Side-chain edits in a nanobody designed against 3-aminobutyryl-CoA ammonia lyase

The target was a bacterial 3-aminobutyryl-CoA ammonia lyase, possibly one domain of it, with this sequence: MTEAFLRVRVGSEDAHYGTIAAGAFVMQLFGDLATEITVRRDGDEGLLRAYESVEFLAPVRPGDFLECRARMIREGKTSRTFAAEAWKVVTTRQDLGESAADVLEEPVLVARAVGTTVVQAHLQRKTGAGAGSDRASS

The starting binder was a 116-residue nanobody: QVQLVESGGGLVRTGGSLRLSCAASGSGIDISAAKWYRQAPGLQREWIATIFAVFQDYYASSVEGRFTGSRENEETVYLYLNNLEPEDTAVYYCEVTILGELRDYWGQGTQVTVSS

A model of the two together, with the target as the first chain:
Amino acid sequence: MTEAFLRVRVGSEDAHYGTIAAGAFVMQLFGDLATEITVRRDGDEGLLRAYESVEFLAPVRPGDFLECRARMIREGKTSRTFAAEAWKVVTTRQDLGESAADVLEEPVLVARAVGTTVVQAHLQRKTGAGAGSDRASS
Amino acid sequence: QVQLVESGGGLVRTGGSLRLSCAASGSGIDISAAKWYRQAPGLQREWIATIFAVFQDYYASSVEGRFTGSRENEETVYLYLNNLEPEDTAVYYCEVTILGELRDYWGQGTQVTVSS
């Protein structure tokens, strides 16, 4: 239902000597998706409280393309739990040349996580169905 | 917990078509990706397609243009096999990634046999 996605080319500014801190970058992407979810649900950016789980399953390098998805999977009065994942779909081929790259035949799951954002009740602005009251169509 | 069942295989003649099904049952199922593989006797397992919930689908070159996948709903993915040839004979497997789960799920496979 409430979900968000993005596609990004991995930038080089996070790399040292041709490597990247894949974990930090991917966590930034998941944070952006979580924010969009609470904006869509509540009209508020929320505050990321915690991750229940995070897995980093494959390396990510500058020039790779990632497709990321997140969806709200549980909600309480103020909590919004989301699940997120990132898939690599284009990989660099610096072994074949400085500018070489391939579209992966088989996309690779590079990370997944489950986390929770909090939106305090007084900040919730009723931006979606199931926010606790009537629908706009009355 | 989650149970995954592939079905829809069978015996068909060259040029025939089949629809394979990959269905997950359980609480809160949201298949984010279904990876299709096949394995012929004596050969290694071959990836043939990845069907995403929200991204474009990907196909191995050996099947592109002949096989097409679709996600029917959150719990079920189809793979349509068209213009089948004897070399497509294999056991077909579906491995699913379910959003929010920490592991992937796979089934027992469904046999496809293509006769001359």
């Amino acid at each position: 239902m409430t979900e968000a996605f993005l596609r990004v080319r991995v930038g080089s500014e996070d790399a040292h000597y041709g490597t990247i801190a894949a974990g930090a970058f991917v966590m930034q992407l998941f944070g952006d998706l979580a924010t969009e979810i609470t904006v869509r649900r509540d009209g508020d950016e929320g505050l990321l409280r915690a991750y229940e789980s995070v897995e980093f399953l494959a390396p990510v390098r500058p020039g790779d393309f990632l497709e990321c998805r997140a969806r709200m999977i549980r909600e309480g009065k103020t909590s919004r739990t989301f699940a997120a994942e990132a898939w690599k779909v284009v990989t660099t081929r610096q072994d074949l040349g400085e500018s070489a790259a391939d579209v992966l035949e088989e996309p690779v799951l590079v990370a997944r996580a489950v986390g929770t954002t909090v939106v305090q009740a007084h900040l919730q602005r009723k931006t979606g169905a199931g926010a606790g009251s009537d629908r706009a169509s009355s | 917990q989650v149970q995954l069942v592939e079905s829809g295989g069978g015996l068909v003649r060259t040029g025939g078509s089949l629809r394979l099904s990959c269905a997950a049952s359980g609480s809160g199922i949201d298949i984010s990706a279904a990876k299709w593989y096949r394995q012929a006797p004596g050969l290694q397992r071959e990836w043939i397609a990845t069907i995403f919930a929200v991204f474009q689908d990907y196909y191995a070159s050996s099947v592109e243009g002949r096989f097409t996948g679709s996600r029917e709903n959150e719990e079920t993915v189809y793979l349509y096999l068209n213009n089948l040839e004897p070399e497509d004979t294999a056991v077909y497997y579906c491995e699913v990634t379910i959003l929010g789960e920490l592991r992937d799920y796979w089934g027992q496979g469904t046999q496809v046999t293509v006769s001359s």

The site lay mostly on beta strands of the target, where Arg69 and Arg71 sat near Glu85 and the aromatic Trp87. It extended to Arg112 and to the loop from Leu104 to Pro107. Residues are numbered sequentially along each chain, not by an antibody scheme. All structures were modelled, and every statement about binding rests on a prediction rather than a measurement. Each trial edited the best design so far, called the baseline, and was compared with it.

Trial 1 made the edit D30E in CDR1, where Asp30 formed salt bridges with target Arg69 and Arg71 and lay against the latter. The variant came out ahead in the prediction and became the baseline. Glu30 kept the same partners, but other contacts shifted. Binder Leu99 gained target Arg69, binder Leu102 settled against target Arg112, and binder Ser61 made a backbone hydrogen bond to target Glu105, while binder Lys35 and Thr97 left target Trp87. The longer side chain may have allowed the nanobody to seat more comfortably.

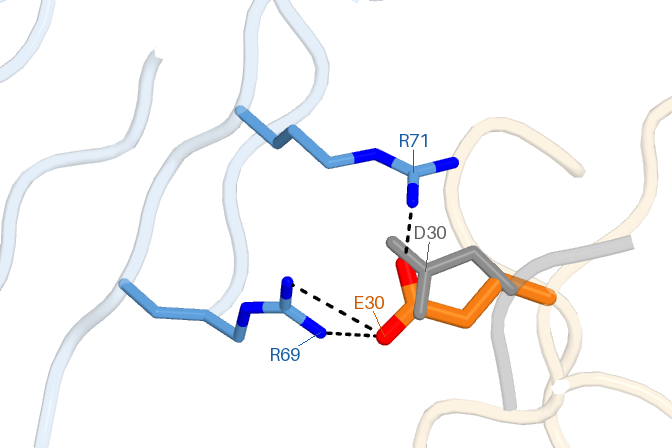
D30E beside target Arg69 and Arg71, with the old side chain in gray, the new one in orange and target residues in blue. Here and below, any dashes link polar atoms that lie close in one sampled model; the text counts only contacts that most of the models share.

Trial 2 tested L99H in CDR3. Leu99 rested against target Arg69, Arg71, Ala83 and Glu85. In silico, the edit underperformed by a wide margin and was dropped. The complex could not be modelled with confidence, so no new contacts could be assigned. A rigid, polar ring may have fitted poorly among these side chains.

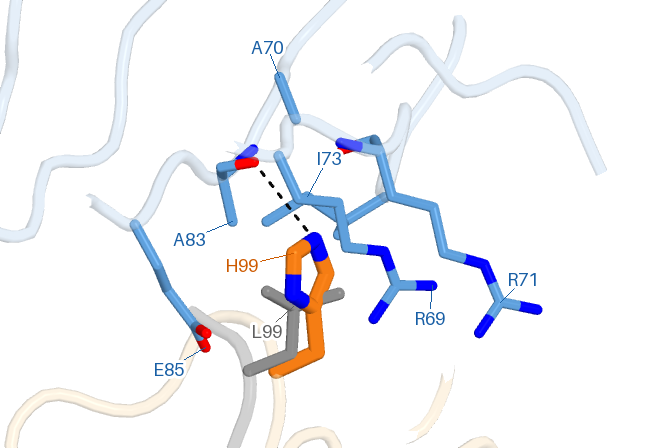
L99H with target Arg69, Arg71, Ala83 and Glu85.

Trial 3 introduced G100L at the next CDR3 position, where glycine only grazed target Ala83 and Val114. This design came out behind in the prediction and was not kept. Leu100 reached target Ile73, but binder Leu99 lost target Arg69, and the binder's Arg71 moved close to the target's like-charged Arg71. The added side chain probably displaced the loop, costing more than the new hydrophobic contact returned.

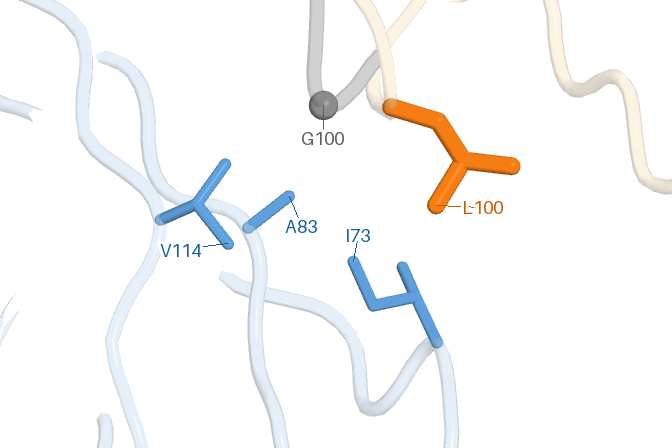
G100L with target Ile73, Ala83 and Val114.

Trial 4 made F55N in CDR2, replacing a ring that lay across target Glu67, Cys68 and Arg69. The variant underperformed in silico and was set aside. Asn55 touched target Phe5 instead, and the pose shifted. Binder Phe52 and Val54 made new contacts with target Arg69, but the salt bridges from binder Glu30 to target Arg69 and from binder Glu74 to target Arg71 were lost. The broad phenyl ring had likely helped hold CDR2 in place on the strand.

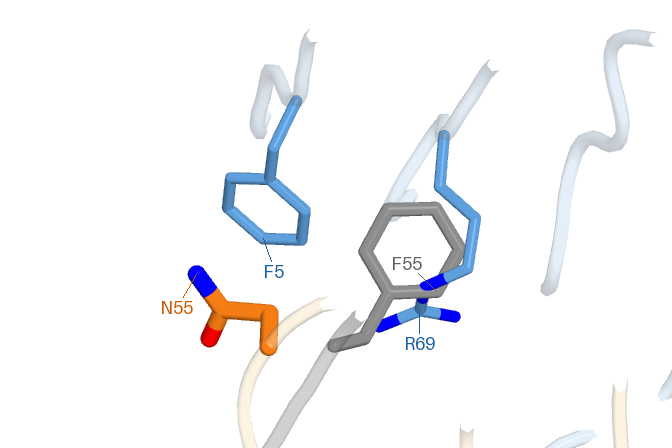
F55N near target Phe5 and Arg69, with the old binder laid onto the new pose.

Trial 5 combined F52W and F55I in CDR2 with L102I in CDR3. Phe52 contacted target Trp87 and Pro107, and Phe55 covered target Glu67 through Arg69. Leu102 touched target Ser53 and Arg112, with a backbone hydrogen bond to the latter. The combination came out far behind in the prediction and was discarded. No reliable arrangement of the chains emerged. Each edit kept a hydrophobic side chain but changed its shape, which suggested that hydrophobicity alone was insufficient, although no single edit could be blamed.

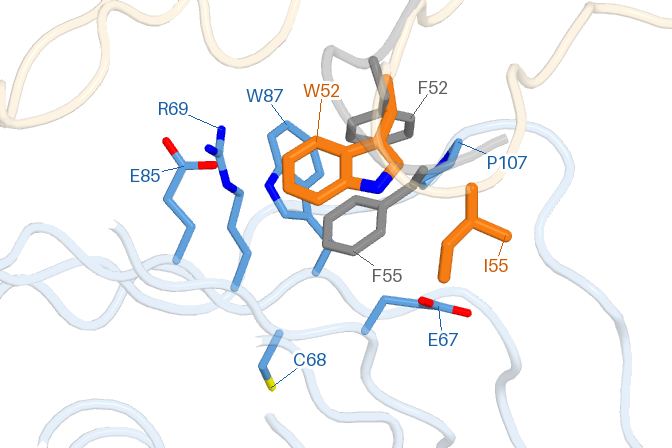
F55I and F52W, laid onto the earlier design's pose, with target Glu67, Cys68, Arg69, Trp87 and Pro107.

Trial 6 tested F52N alone, changing the residue that lay against target Trp87 and Pro107. It underperformed heavily in silico, leaving the baseline as it was. The model gave no dependable placement for the binder. Tryptophan and proline offer flat, largely nonpolar faces that suit a phenyl ring, and a small polar amide probably could not cover them.

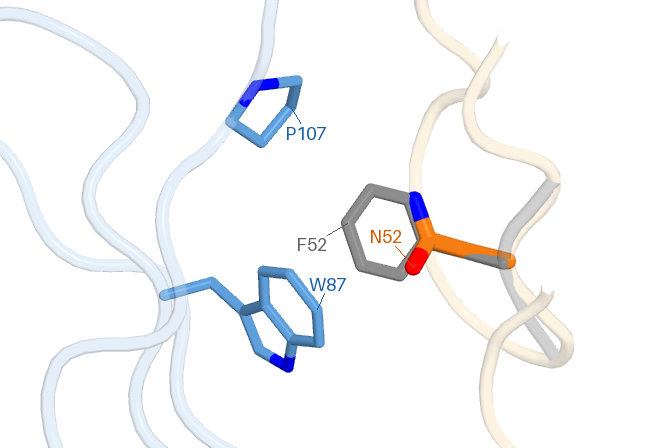
F52N, laid onto the earlier design's pose, with target Trp87 and Pro107.

Trial 7 made L102F in CDR3, where leucine touched target Ser53 and Arg112 and formed a backbone hydrogen bond with Arg112. The edit outperformed the baseline in silico and was carried forward. Phe102 retained both neighbours and added target Val54, Glu55, Ala113 and Val114, although the hydrogen bond was no longer seen. The larger, flatter side chain apparently covered strand surface that leucine had left exposed.

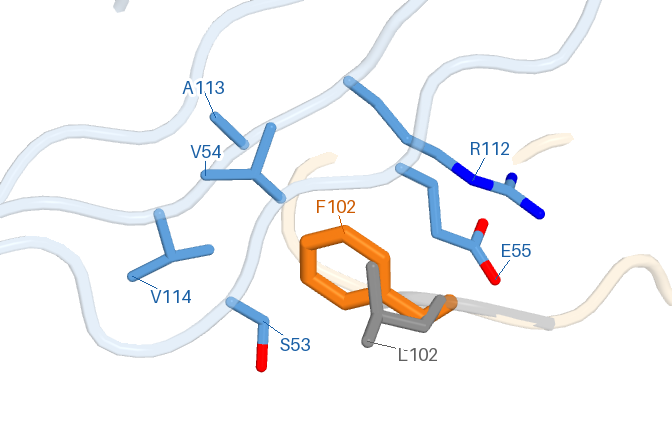
L102F with target Ser53, Val54, Glu55, Arg112, Ala113 and Val114.

Trial 8 introduced L99R at the leucine nestled among target Arg69, Arg71, Ala83 and Glu85. The prediction put this variant far behind, and it was dropped. Its binding mode was unresolved. Although arginine could in principle pair with target Glu85, it would also bring bulk and positive charge next to the target's arginines, a plausible source of the loss.

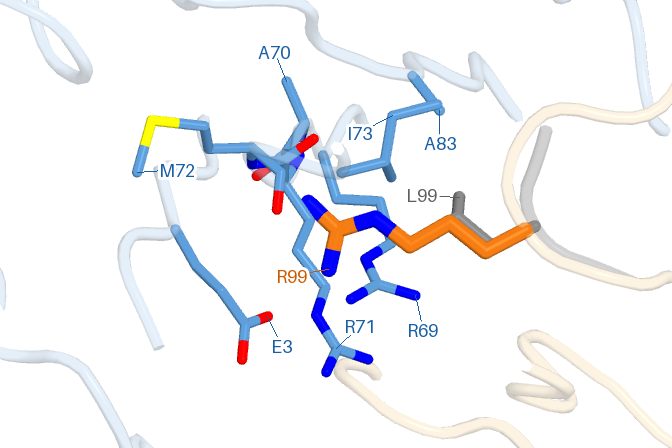
L99R, laid onto the earlier design's pose, with target Arg69, Arg71, Ile73 and Ala83.

Trial 9 tested G100W at the glycine that skimmed target Ala83 and Val114. The design came out far behind in the prediction and was not retained. No trustworthy complex was obtained. Leucine had already cost something here and tryptophan cost more, consistent with limited room or with a loop that relied on glycine's backbone flexibility.

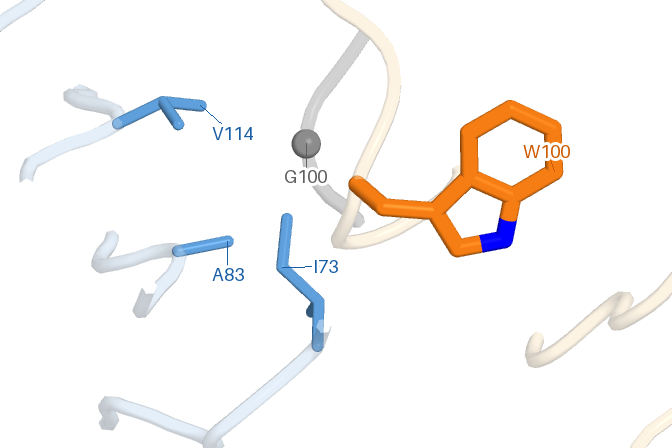
G100W with target Ile73, Ala83 and Val114.

Trial 10 made Y58L in CDR2, where tyrosine leaned on target Val89 and Pro107. Leucine underperformed sharply in silico, so the baseline stood. The position of the binder became uncertain. Leucine is shorter than tyrosine and has no polar tip, and it may have lacked the reach to engage the target's loop.

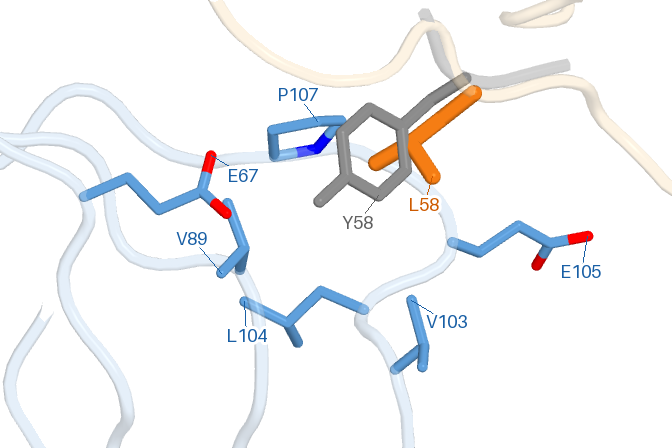
Y58L with target Val89 and the loop from Val103 to Pro107.

Trial 11 introduced L99D, again at the leucine in contact with target Arg69, Arg71, Ala83 and Glu85. This variant came out far behind in the prediction and was rejected. It yielded no credible pose. Aspartate could complement the arginines, but it would give up nonpolar surface and approach the like-charged Glu85. That trade may have been unfavorable in this baseline, though no contacts were available to confirm it.

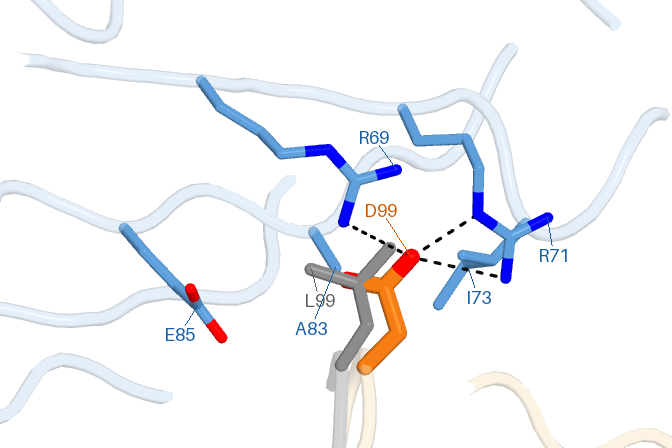
L99D with target Arg69, Arg71, Ala83 and Glu85.

Trial 12 combined E30Y in CDR1 with A53S and Y58R in CDR2. Glu30 formed salt bridges with target Arg69 and Arg71, Ala53 just brushed target Arg69, and Tyr58 lay on target Val89 and Pro107. Together the edits outperformed the baseline by a large margin in silico, and all three were carried forward. Binder Tyr30 and Ser53 each hydrogen-bonded to target Arg69, and Tyr30 also lay against target Arg71. Arg58 kept the contact with target Pro107 and hydrogen-bonded to the backbone of target Leu104, while binder Phe55 gained target Trp87.

A negative charge at position 30 was evidently dispensable, perhaps because tyrosine offered both reach and a hydrogen-bonding group. Arginine likewise supplied the length and polar end that leucine had lacked at position 58. None of these edits was tested alone, so the gain belonged to the set.

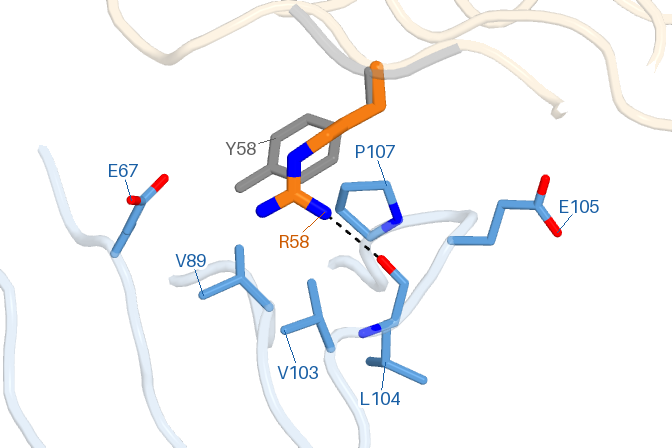
Y58R with target Val89, Leu104, Glu105 and Pro107.

Trial 13 brought together I29V, Q56E and L99D. Ile29 in CDR1 and Gln56 in CDR2 had no steady contact with the target, while Leu99 still touched target Arg69, Arg71, Ala83 and Glu85. The variant came out about level in the prediction, and the baseline was retained. Val29 and Glu56 also made no steady contact. Asp99 formed salt bridges with both target arginines and touched Ala83, but sat near the like-charged Glu85. Binder Tyr30 lost its hydrogen bond to target Arg69, and binder Glu74 its salt bridge to target Arg71, so the new bonds may simply have replaced old ones. The contrast with trial 11 suggested that tolerance of Asp99 depended on the rest of the binder.

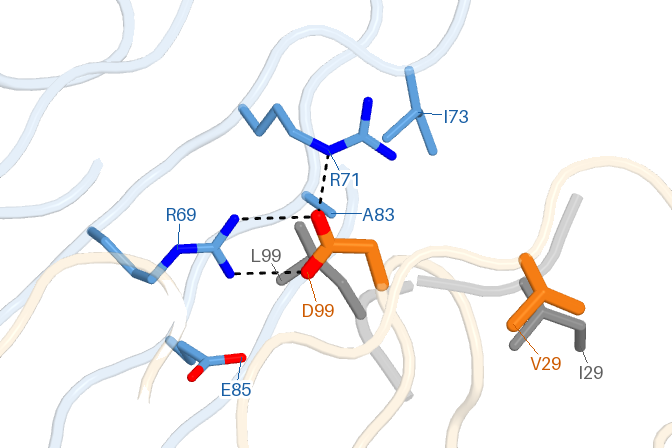
L99D and I29V, with target Arg69, Arg71, Ala83 and Glu85.

Trial 14 made F102E, replacing the ring that spanned target Ser53 through Glu55 and Arg112 through Val114. In silico it underperformed severely and was discarded. The chains could not be placed together reliably. Glutamate might have paired with target Arg112, but it probably lost the broad nonpolar coverage and brought a negative charge near target Glu55.

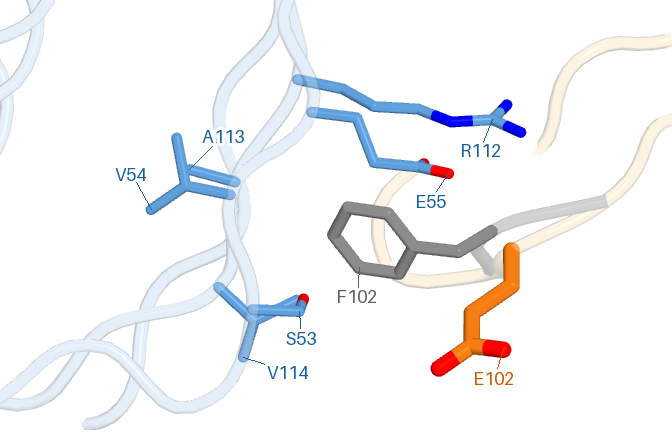
F102E with target Ser53, Val54, Glu55, Arg112, Ala113 and Val114.

Trial 15 combined L99D, R103E and D104N in CDR3. Leu99 had its usual contacts with target Arg69, Arg71, Ala83 and Glu85. Arg103 hardly touched target Arg112, whereas Asp104 formed a salt bridge with it. The prediction showed no clear change, and the edits were not adopted. Asp99 again bridged to target Arg69 and Arg71 near Glu85, and the same bonds from binder Tyr30 and Glu74 disappeared, although Tyr30 found target Glu3. Glu103 remained peripheral, and Asn104 made a hydrogen bond to target Arg112. Binder Phe102 gained a backbone hydrogen bond to that arginine but left target Val54. The gains and losses appeared to cancel.

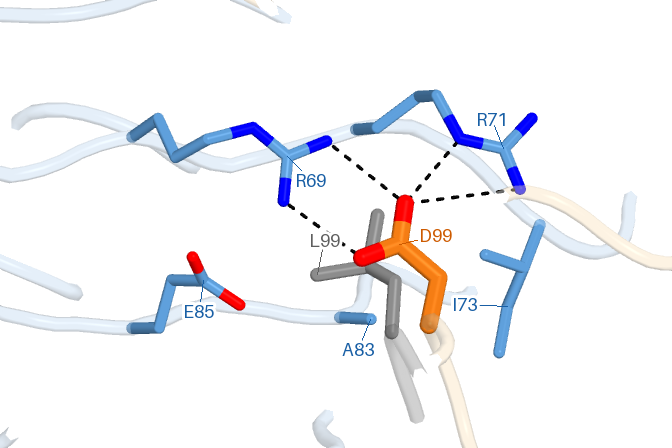
L99D in this combination, with target Arg69, Arg71, Ala83 and Glu85.

Trial 16 tested S32N in CDR1 with S53G and F55I in CDR2. Binder Ser32 and Ser53 hydrogen-bonded to target Glu85 and Arg69, respectively, and Phe55 contacted target Glu67, Cys68, Arg69 and Trp87. The set came out far behind in the prediction and was dropped. No well-defined complex remained. Lengthening one hydrogen-bonding side chain, removing another and losing the ring could each have contributed, and their effects could not be separated.

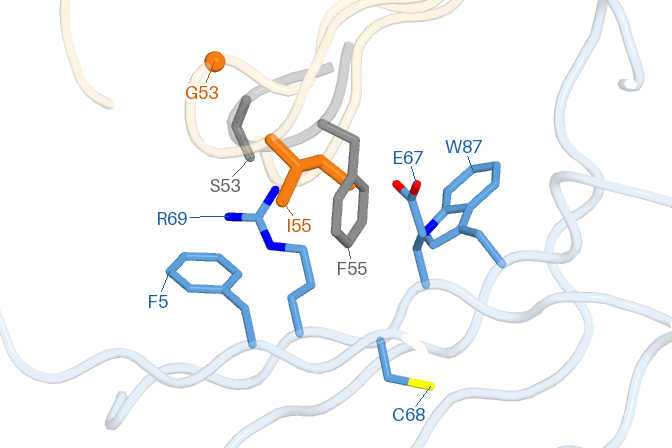
F55I and S53G with target Glu67, Cys68, Arg69 and Trp87.

Trial 17 combined Y30R, F52Y and S53R. Binder Tyr30 and Ser53 both hydrogen-bonded to target Arg69, Tyr30 also rested on target Arg71, and Phe52 lay against target Trp87 and Pro107. The variant underperformed greatly in silico and was not kept. Its pose was too uncertain to interpret. Repulsion between the new arginines and those of the target was a likely cause, but the added hydroxyl at position 52 could not be ruled out.

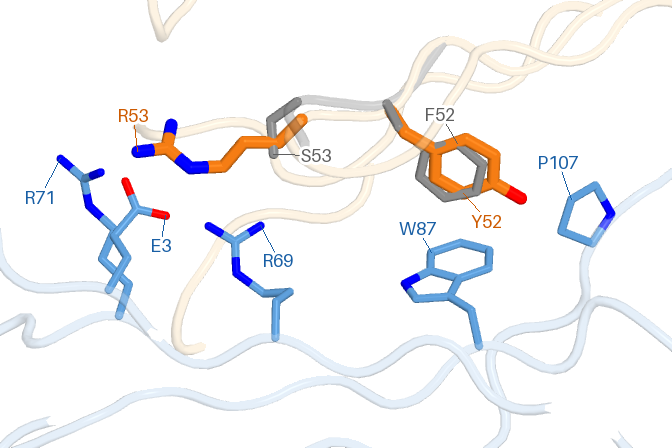
F52Y and S53R, laid onto the earlier design's pose, with target Arg69, Arg71, Trp87 and Pro107.

The best design overall came from trial 12. It differed from the start by D30Y, A53S, Y58R and L102F, came out far ahead of it in the prediction, and had a confidently modelled interface. Its sequence was: QVQLVESGGGLVRTGGSLRLSCAASGSGIYISAAKWYRQAPGLQREWIATIFSVFQDRYASSVEGRFTGSRENEETVYLYLNNLEPEDTAVYYCEVTILGEFRDYWGQGTQVTVSS

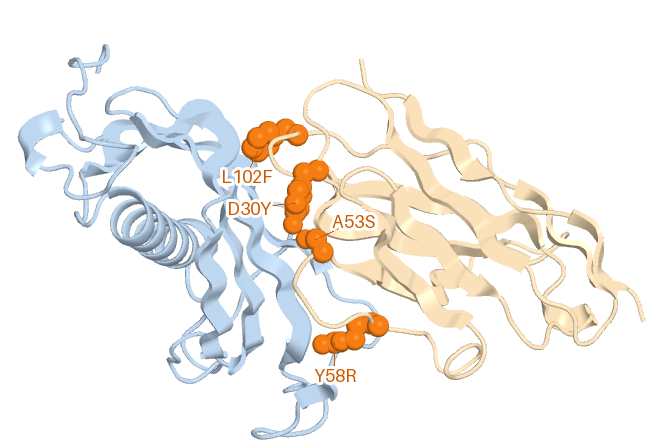
The whole final complex, with the target in pale blue, the binder in pale orange and the side chains that differ from the start as orange spheres.

Against this target, the predictions favor an interface carried by phenylalanines at three binder positions: 52 on target Trp87 and Pro107, 55 across target Glu67 to Arg69, and 102 over the strands bearing target Val54 and Val114. Around target Arg69 and Arg71 they favor hydrogen-bonding partners and close packing, supplied by binder Tyr30, Ser53 and Leu99. At position 58 they favor a long side chain with a polar end that reaches the target's loop, although the support for Tyr30, Ser53 and Arg58 is joint. The best model also retained polar links from binder Ser32 to target Glu85, binder Lys35 and Tyr37 to target Glu106, binder Glu74 to target Arg71, and binder Asp104 to target Arg112, none of them tested singly.

The predictions argue against polar replacements for the three phenylalanines, bulk in place of binder Gly100, leucine at position 58, histidine at position 99, and positive charge facing target Arg69 and Arg71. Aspartate at position 99 was at best neutral, so they favor keeping the leucine there over adding salt bridges that displace existing bonds.